A histidine on a loop of the target, a DUF4314 domain-containing protein, is the landmark of this site, which otherwise mixes acidic side chains with small hydrophobic patches. Facing it is a helical minibinder of 94 residues.

Target sequence: MNAKIVELLKRRYPAGTRVRLLKMEDPNPVPVGMLGTVEDVDDIGSLIVQWDNGRQLHVLHGIDEVEKIDS

Starting binder: NKENERDIKEIDKILELLSEAMKKISEGKYKEAAKLLGEIRDRLKKMFPGMREQEEVKKFSKGENLTEEDWKYLKGYLGRISKALEFIKRSLAQ

Structure prediction before any mutation:
Amino acid sequence: MNAKIVELLKRRYPAGTRVRLLKMEDPNPVPVGMLGTVEDVDDIGSLIVQWDNGRQLHVLHGIDEVEKIDS
Amino acid sequence: NKENERDIKEIDKILELLSEAMKKISEGKYKEAAKLLGEIRDRLKKMFPGMREQEEVKKFSKGENLTEEDWKYLKGYLGRISKALEFIKRSLAQ
Repeated sequence: MNAKIVELLKRRYPAGTRVRLLKMEDPNPVPVGMLGTVEDVDDIGSLIVQWDNGRQLHVLHGIDEVEKIDS
Repeated sequence: NKENERDIKEIDKILELLSEAMKKISEGKYKEAAKLLGEIRDRLKKMFPGMREQEEVKKFSKGENLTEEDWKYLKGYLGRISKALEFIKRSLAQ
């Protein structure tokens, strides 16, 4: 049960939050620096991100890194 | 507490299945890997009903008509899921 972590992530990354990718360990990542919009945070603590290049890759908390940006 | 202990045990089981699935992929035993992926998916959905599956991974979930490159990608993805589960497990143990 990691509801506290998921709750904190939802507060930090509400739907509509703009982010820039800093680091992703996915085998086929979007490029570092790519911009995206947070849609949701799921039960495993993944940021559900709609990347501007059309990709739908999740950001895994504690593994991947993003930074918030001004939209 | 007892709920966290049950969750930790289930996460450990999923981690074992993930490790075995990655091993089967490395050995080229793709039908066996696909069976394990089905069980992994079922357990994750039961434990985390709100978990979202990446769209790019959904097309690989059946294990049929996958190229060797597809399996290599999937093995790497399973490693990412294992790391995420380890992080959650450590959080529950604190």

Every structure here is computed, and every verdict on binding comes from a predicted interface rather than a measurement.

The histidine is target H58. In the starting design, the binder loop spanning F48 to Q54 runs across target D42, D43 and I44 and reaches H58, while binder helix 4 sets R80 and K83 against target E25, D26 and D64. Mutations are always in the binder. Each mutant is made from the running best and compared with it.

## Mutant 1: G50D

Loop residue G50 hydrogen-bonds through its backbone to target D43. With aspartate here, the design ranks about the same, and the starting design stays the running best. An acid beside D43 might seem unwelcome, but the mutant cannot be placed reliably on the target, so the contacts offer no explanation.

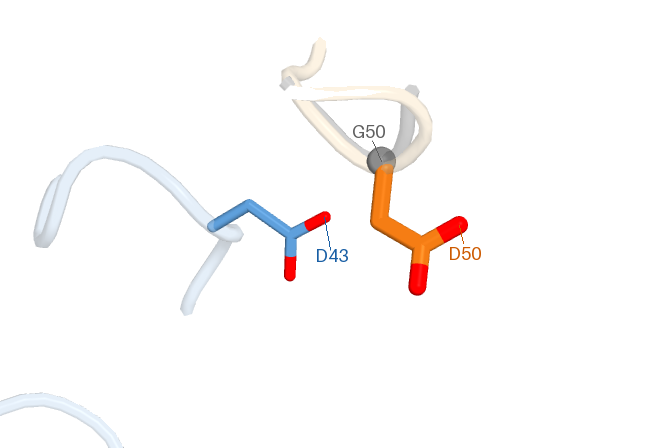
G50D beside target D43, with the old residue in gray, the new one in orange and the target's in blue. Only one of the repeated predictions is pictured each time, with dashes for its possible hydrogen bonds; the description keeps to bonds found in a majority of the models.

## Mutant 2: Q54V

Q54, in the same loop, lies against target L57 and H58 and hydrogen-bonds to the H58 backbone. Valine is predicted to weaken binding. No dependable pose emerges, but a short, branched hydrocarbon cannot supply the amide's hydrogen bond, which is the likely loss.

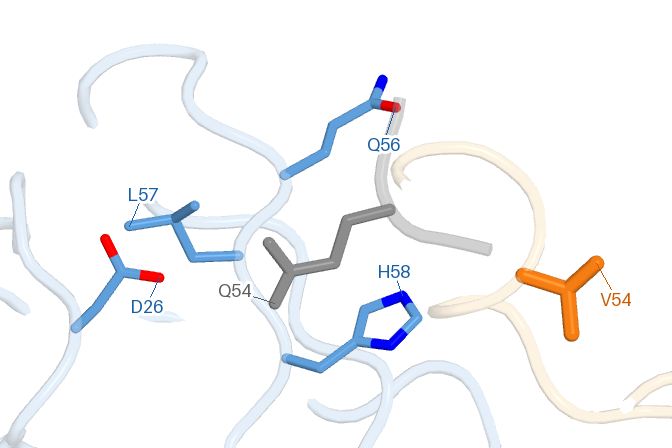
Q54V laid onto the earlier pose, with target D26, Q56, L57 and H58.

## Mutant 3: Q54L

Leucine is closer in size to the glutamine that meets target L57 and H58. This mutant also ranks lower, and its placement is uncertain. Nonpolar bulk apparently cannot stand in for a polar tip.

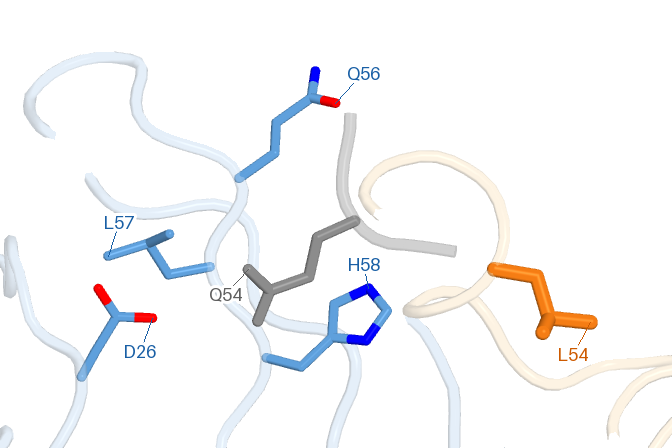
Q54L laid onto the earlier pose, near target D26, Q56, L57 and H58.

## Mutant 4: K83R

K83 on helix 4 forms a salt bridge with target E25 and rests on target I63. Arginine is expected to reduce affinity, although it keeps the charge. Without a trustworthy pose, we can only infer that its broad guanidinium group fits less well than lysine's slender end.

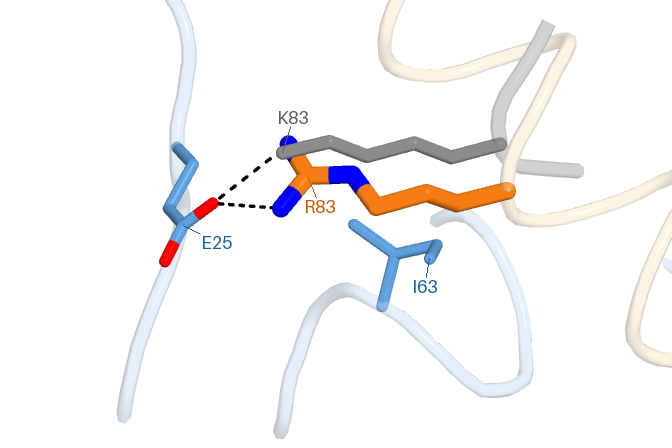
K83R with target E25 and I63.

## Mutant 5: K83H

Histidine now replaces the lysine between target E25 and I63. The change is expected to hurt, and the model settles on no clear arrangement. Histidine is shorter and mostly neutral, so together with arginine it suggests that reach, shape and charge all matter here.

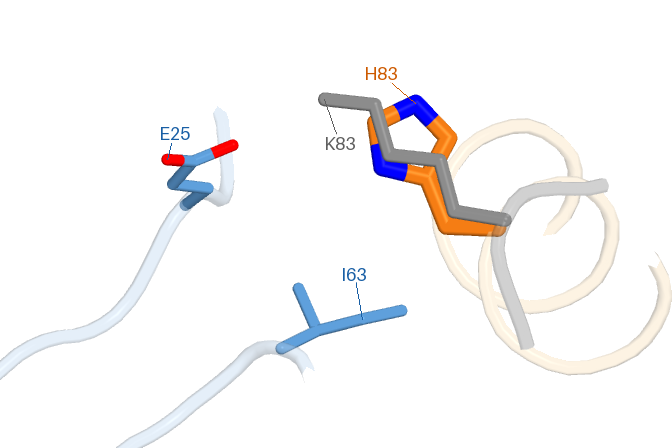
K83H with target E25 and I63.

## Mutant 6: I88M

Farther along helix 4, I88 touches target I44. Methionine is predicted to strengthen binding, and this mutant becomes the running best. M88 keeps I44 and also reaches target M1, A3 and I5. Elsewhere, binder D7 settles against target M1, and binder L85 against I44. A longer, flexible side chain probably follows this hydrophobic surface better than a branched one.

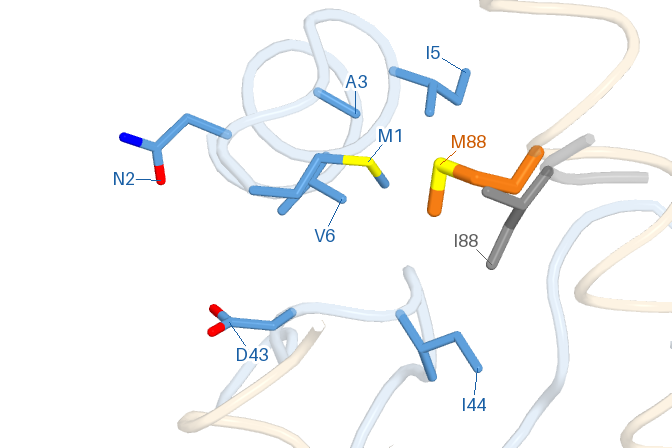
I88M among target M1, A3, I5, I44 and their neighbours.

## Mutant 7: K58L

Binder K58, on helix 3, has no lasting contact with the target. Leucine leaves predicted binding essentially unchanged and is not kept. It finds no partner either. Binder S91 gains target I5, while binder R52, Q54 and Y73 lose packing against target D42, L57 and N28 respectively, with no evident net effect.

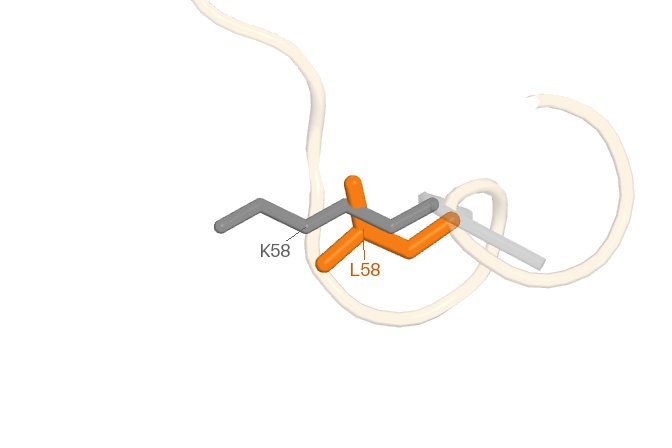
K58L, with no target residue near enough to draw.

## Mutant 8: Q54L

With M88 in place, leucine again replaces the glutamine that touches target L57 and bonds to the H58 backbone. The mutant ranks far lower and has no reliable pose. Extra packing on helix 4 does not seem to make up for the missing amide.

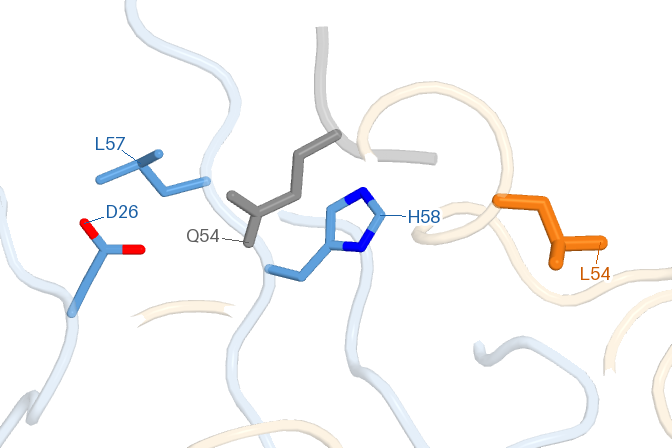
Q54L laid onto the earlier pose, with target D26, L57 and H58.

## Mutant 9: R90K

R90 sits on helix 4 without consistently touching the target. Lysine is expected to make little difference, so the I88M design remains the running best. K90 also stays clear, although binder S91 picks up target I5. Exchanging positive side chains outside the interface plausibly changes little.

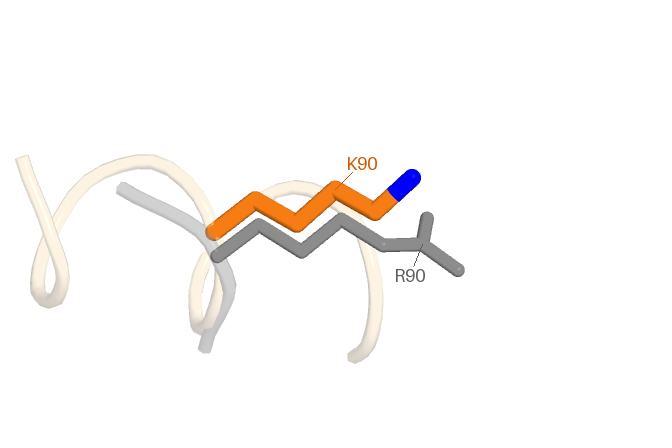
R90K, with no target residue in drawing range.

## Mutant 10: E55P/K58L/N65D

Binder E55, at the start of helix 3, only grazes target Q56, while K58 and loop residue N65 have no regular partners. The combination is expected to enhance affinity greatly, and all three mutations enter the running best.

P55 now rests on target Q56, whereas L58 and D65 stay off the interface. Binder Q54 adds a hydrogen bond to the Q56 backbone, K72 meets target N28, and Y73 meets target R55. Binder D7 and F48 lose target M1, and F48 also loses target D43.

Proline restricts the backbone and often suits the start of a helix, so it may hold Q54 in a useful position. K58L alone was neutral, which points toward E55P or N65D, but neither is tested separately and the credit belongs to the set.

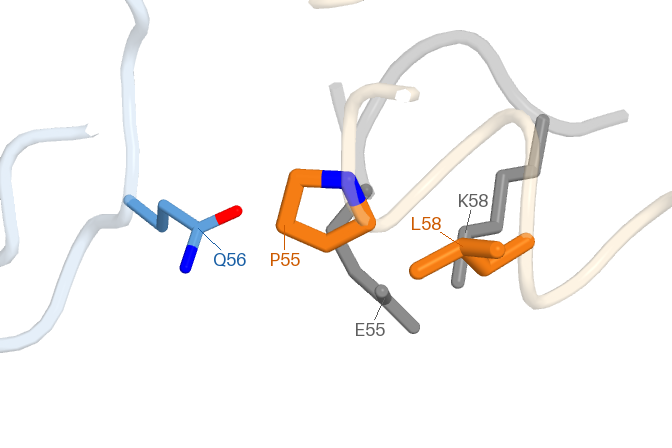
E55P and K58L, with target Q56.

## Mutant 11: D7E

In the running best, D7 on helix 1 no longer holds a target contact. Glutamate, longer by one methylene, ranks higher and is carried forward. E7 has no persistent partner either, so the contacts do not explain the gain.

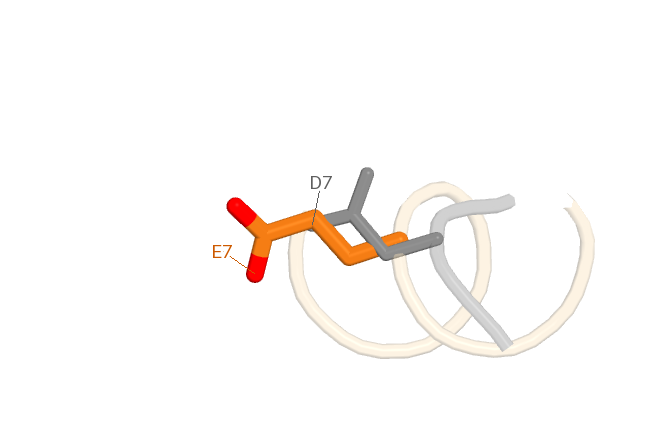
D7E, with no target residue close enough to show.

## Mutant 12: R80K

R80 on helix 4 nestles against target M24, E25, D26 and D64, forms salt bridges with D26 and D64, and hydrogen-bonds to the target H58 backbone. Lysine is predicted to weaken binding sharply, and no convincing pose remains. Its amine probably cannot span the partners that arginine's flat guanidinium group engages at once.

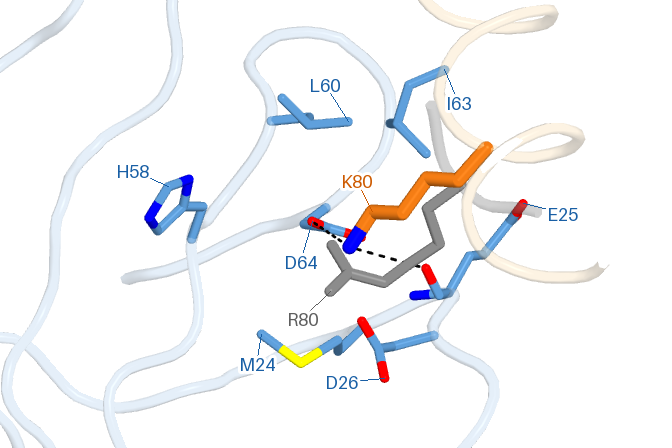
R80K amid target M24, E25, D26, H58, D64 and nearby residues.

## Mutant 13: Q54L

Q54 now hydrogen-bonds to the backbones of target Q56 and H58, while still lying against L57 and H58. Leucine in this setting is expected to hurt badly. The pose is again uncertain, and the same direction of change in three backgrounds supports a need for the amide.

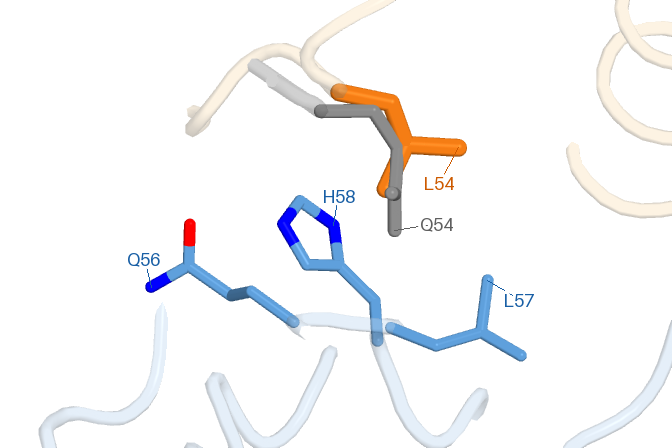
Q54L beside target Q56, L57 and H58.

## Mutant 14: Y77L

Y77 on helix 4 makes only glancing contact with target D26, H58 and L60. The leucine mutant ranks far lower and cannot be positioned with confidence. Such light contacts hardly explain so large a drop. The ring may brace neighbouring interface residues or the binder's own fold.

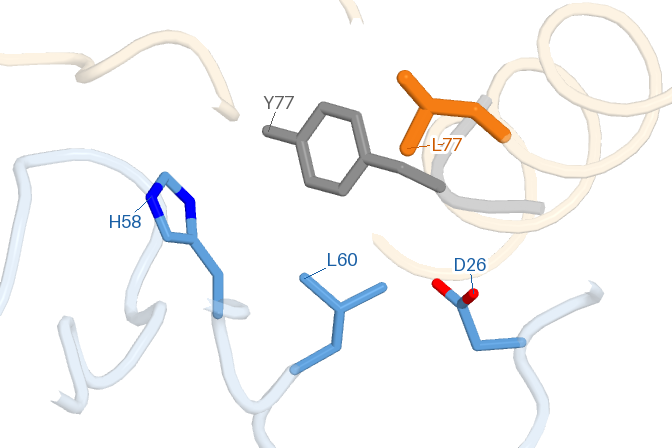
Y77L with target D26, H58 and L60.

## Mutant 15: R80M

Methionine takes the place of the arginine linking target D26, D64 and the H58 backbone. It is expected to reduce affinity steeply, and the model finds no secure placement. Lysine offers charge and methionine a long nonpolar chain, yet neither suffices, which suggests that the guanidinium group itself is needed.

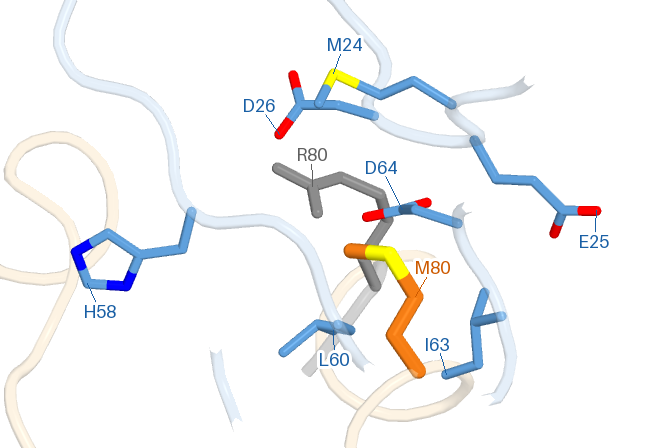
R80M amid target M24, E25, D26, H58, D64 and nearby residues.

## Mutant 16: E53P/G76A/S91D

Loop residue E53 brushes target Q56 and H58. On helix 4, G76 skims target D26 and P27, and S91 has no stable contact. Together the mutations are predicted to weaken binding greatly.

A76 now presses on target P27 and D91 on target I5, while P53 just reaches H58. Binder E7 and M47 gain target M1, the latter with a backbone hydrogen bond. However, binder F48 loses target I44, G50 loses its backbone bond to target D43, and R52 loses packing on target D42. The new contacts seem a poor trade for the loop's hold, though no single mutation can be blamed.

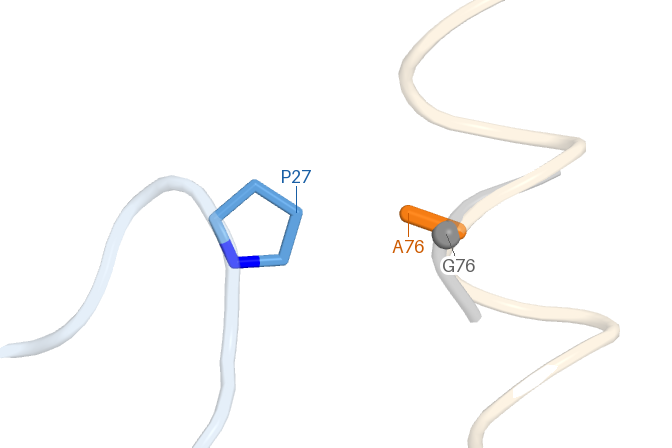
G76A beside target P27, with the old binder laid onto the new pose.

## Mutant 17: P49K/Q54S/G76M

Loop residue P49 has no fixed partner, Q54 bonds to the backbones of target Q56 and H58, and G76 lightly touches target D26 and P27. This mutant ranks far lower, leaving the running best unchanged. Its pose is unresolved. Serine may be too short to reach the target backbone, methionine may crowd P27, or losing proline may loosen the loop, and these effects cannot be separated.

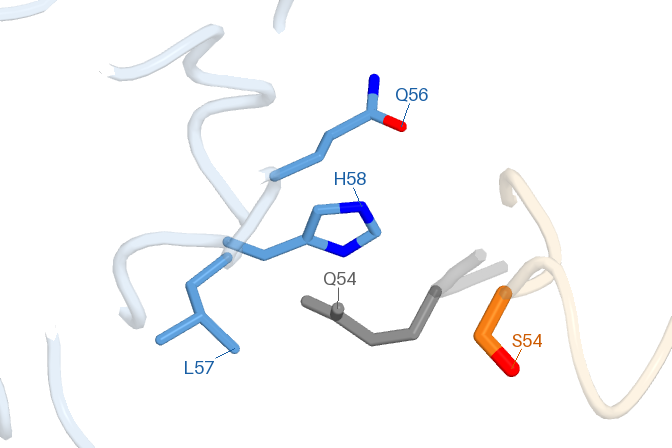
Q54S with target Q56, L57 and H58.

## The overall best

The best design is mutant 11, which carries D7E/E55P/K58L/N65D/I88M and ranks far higher than the start, with a confidently predicted interface.

Final binder: NKENEREIKEIDKILELLSEAMKKISEGKYKEAAKLLGEIRDRLKKMFPGMREQPEVLKFSKGEDLTEEDWKYLKGYLGRISKALEFMKRSLAQ

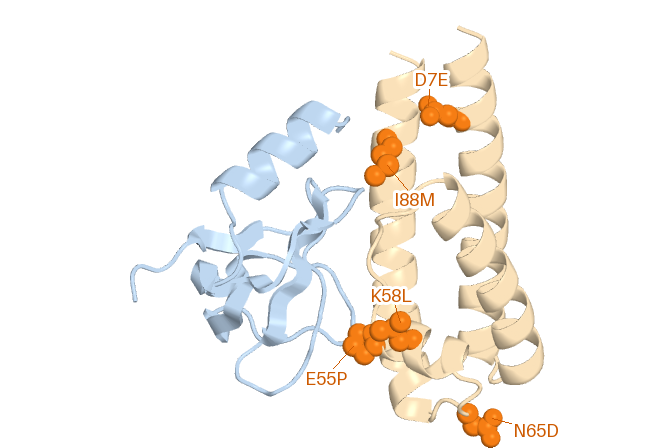
The final complex, with the target in pale blue, the binder in pale orange and the side chains that differ from the start as orange spheres.

## What this target wants

The predictions favor specific polar side chains at the heart of the interface. Binder position 54 calls for glutamine, bonding to the backbones of target Q56 and H58. Position 80 calls for arginine, joining target D26, D64 and the H58 backbone. Position 83 prefers lysine, against target E25 and I63.

Around these, the predictions favor tyrosine at binder position 77 and hydrophobic cover for target I44 from F48, M51 and M88. Methionine outranks isoleucine at 88, although its extra contacts with the target's N-terminus do not persist in the final model. The binder loop should stay seated, with G50 on target D43 and R52 on target D40, D42 and I48. Binder P55 against target Q56 is favored as part of a set with L58 and D65, and E7 is favored for reasons the contacts do not reveal.

The models argue against nonpolar replacements for Q54 or R80, against treating lysine and arginine as interchangeable at 80 and 83, and against assuming that a lightly touching residue such as Y77 is dispensable. Enlarging G76 also deserves caution, though that evidence comes only from combined mutations.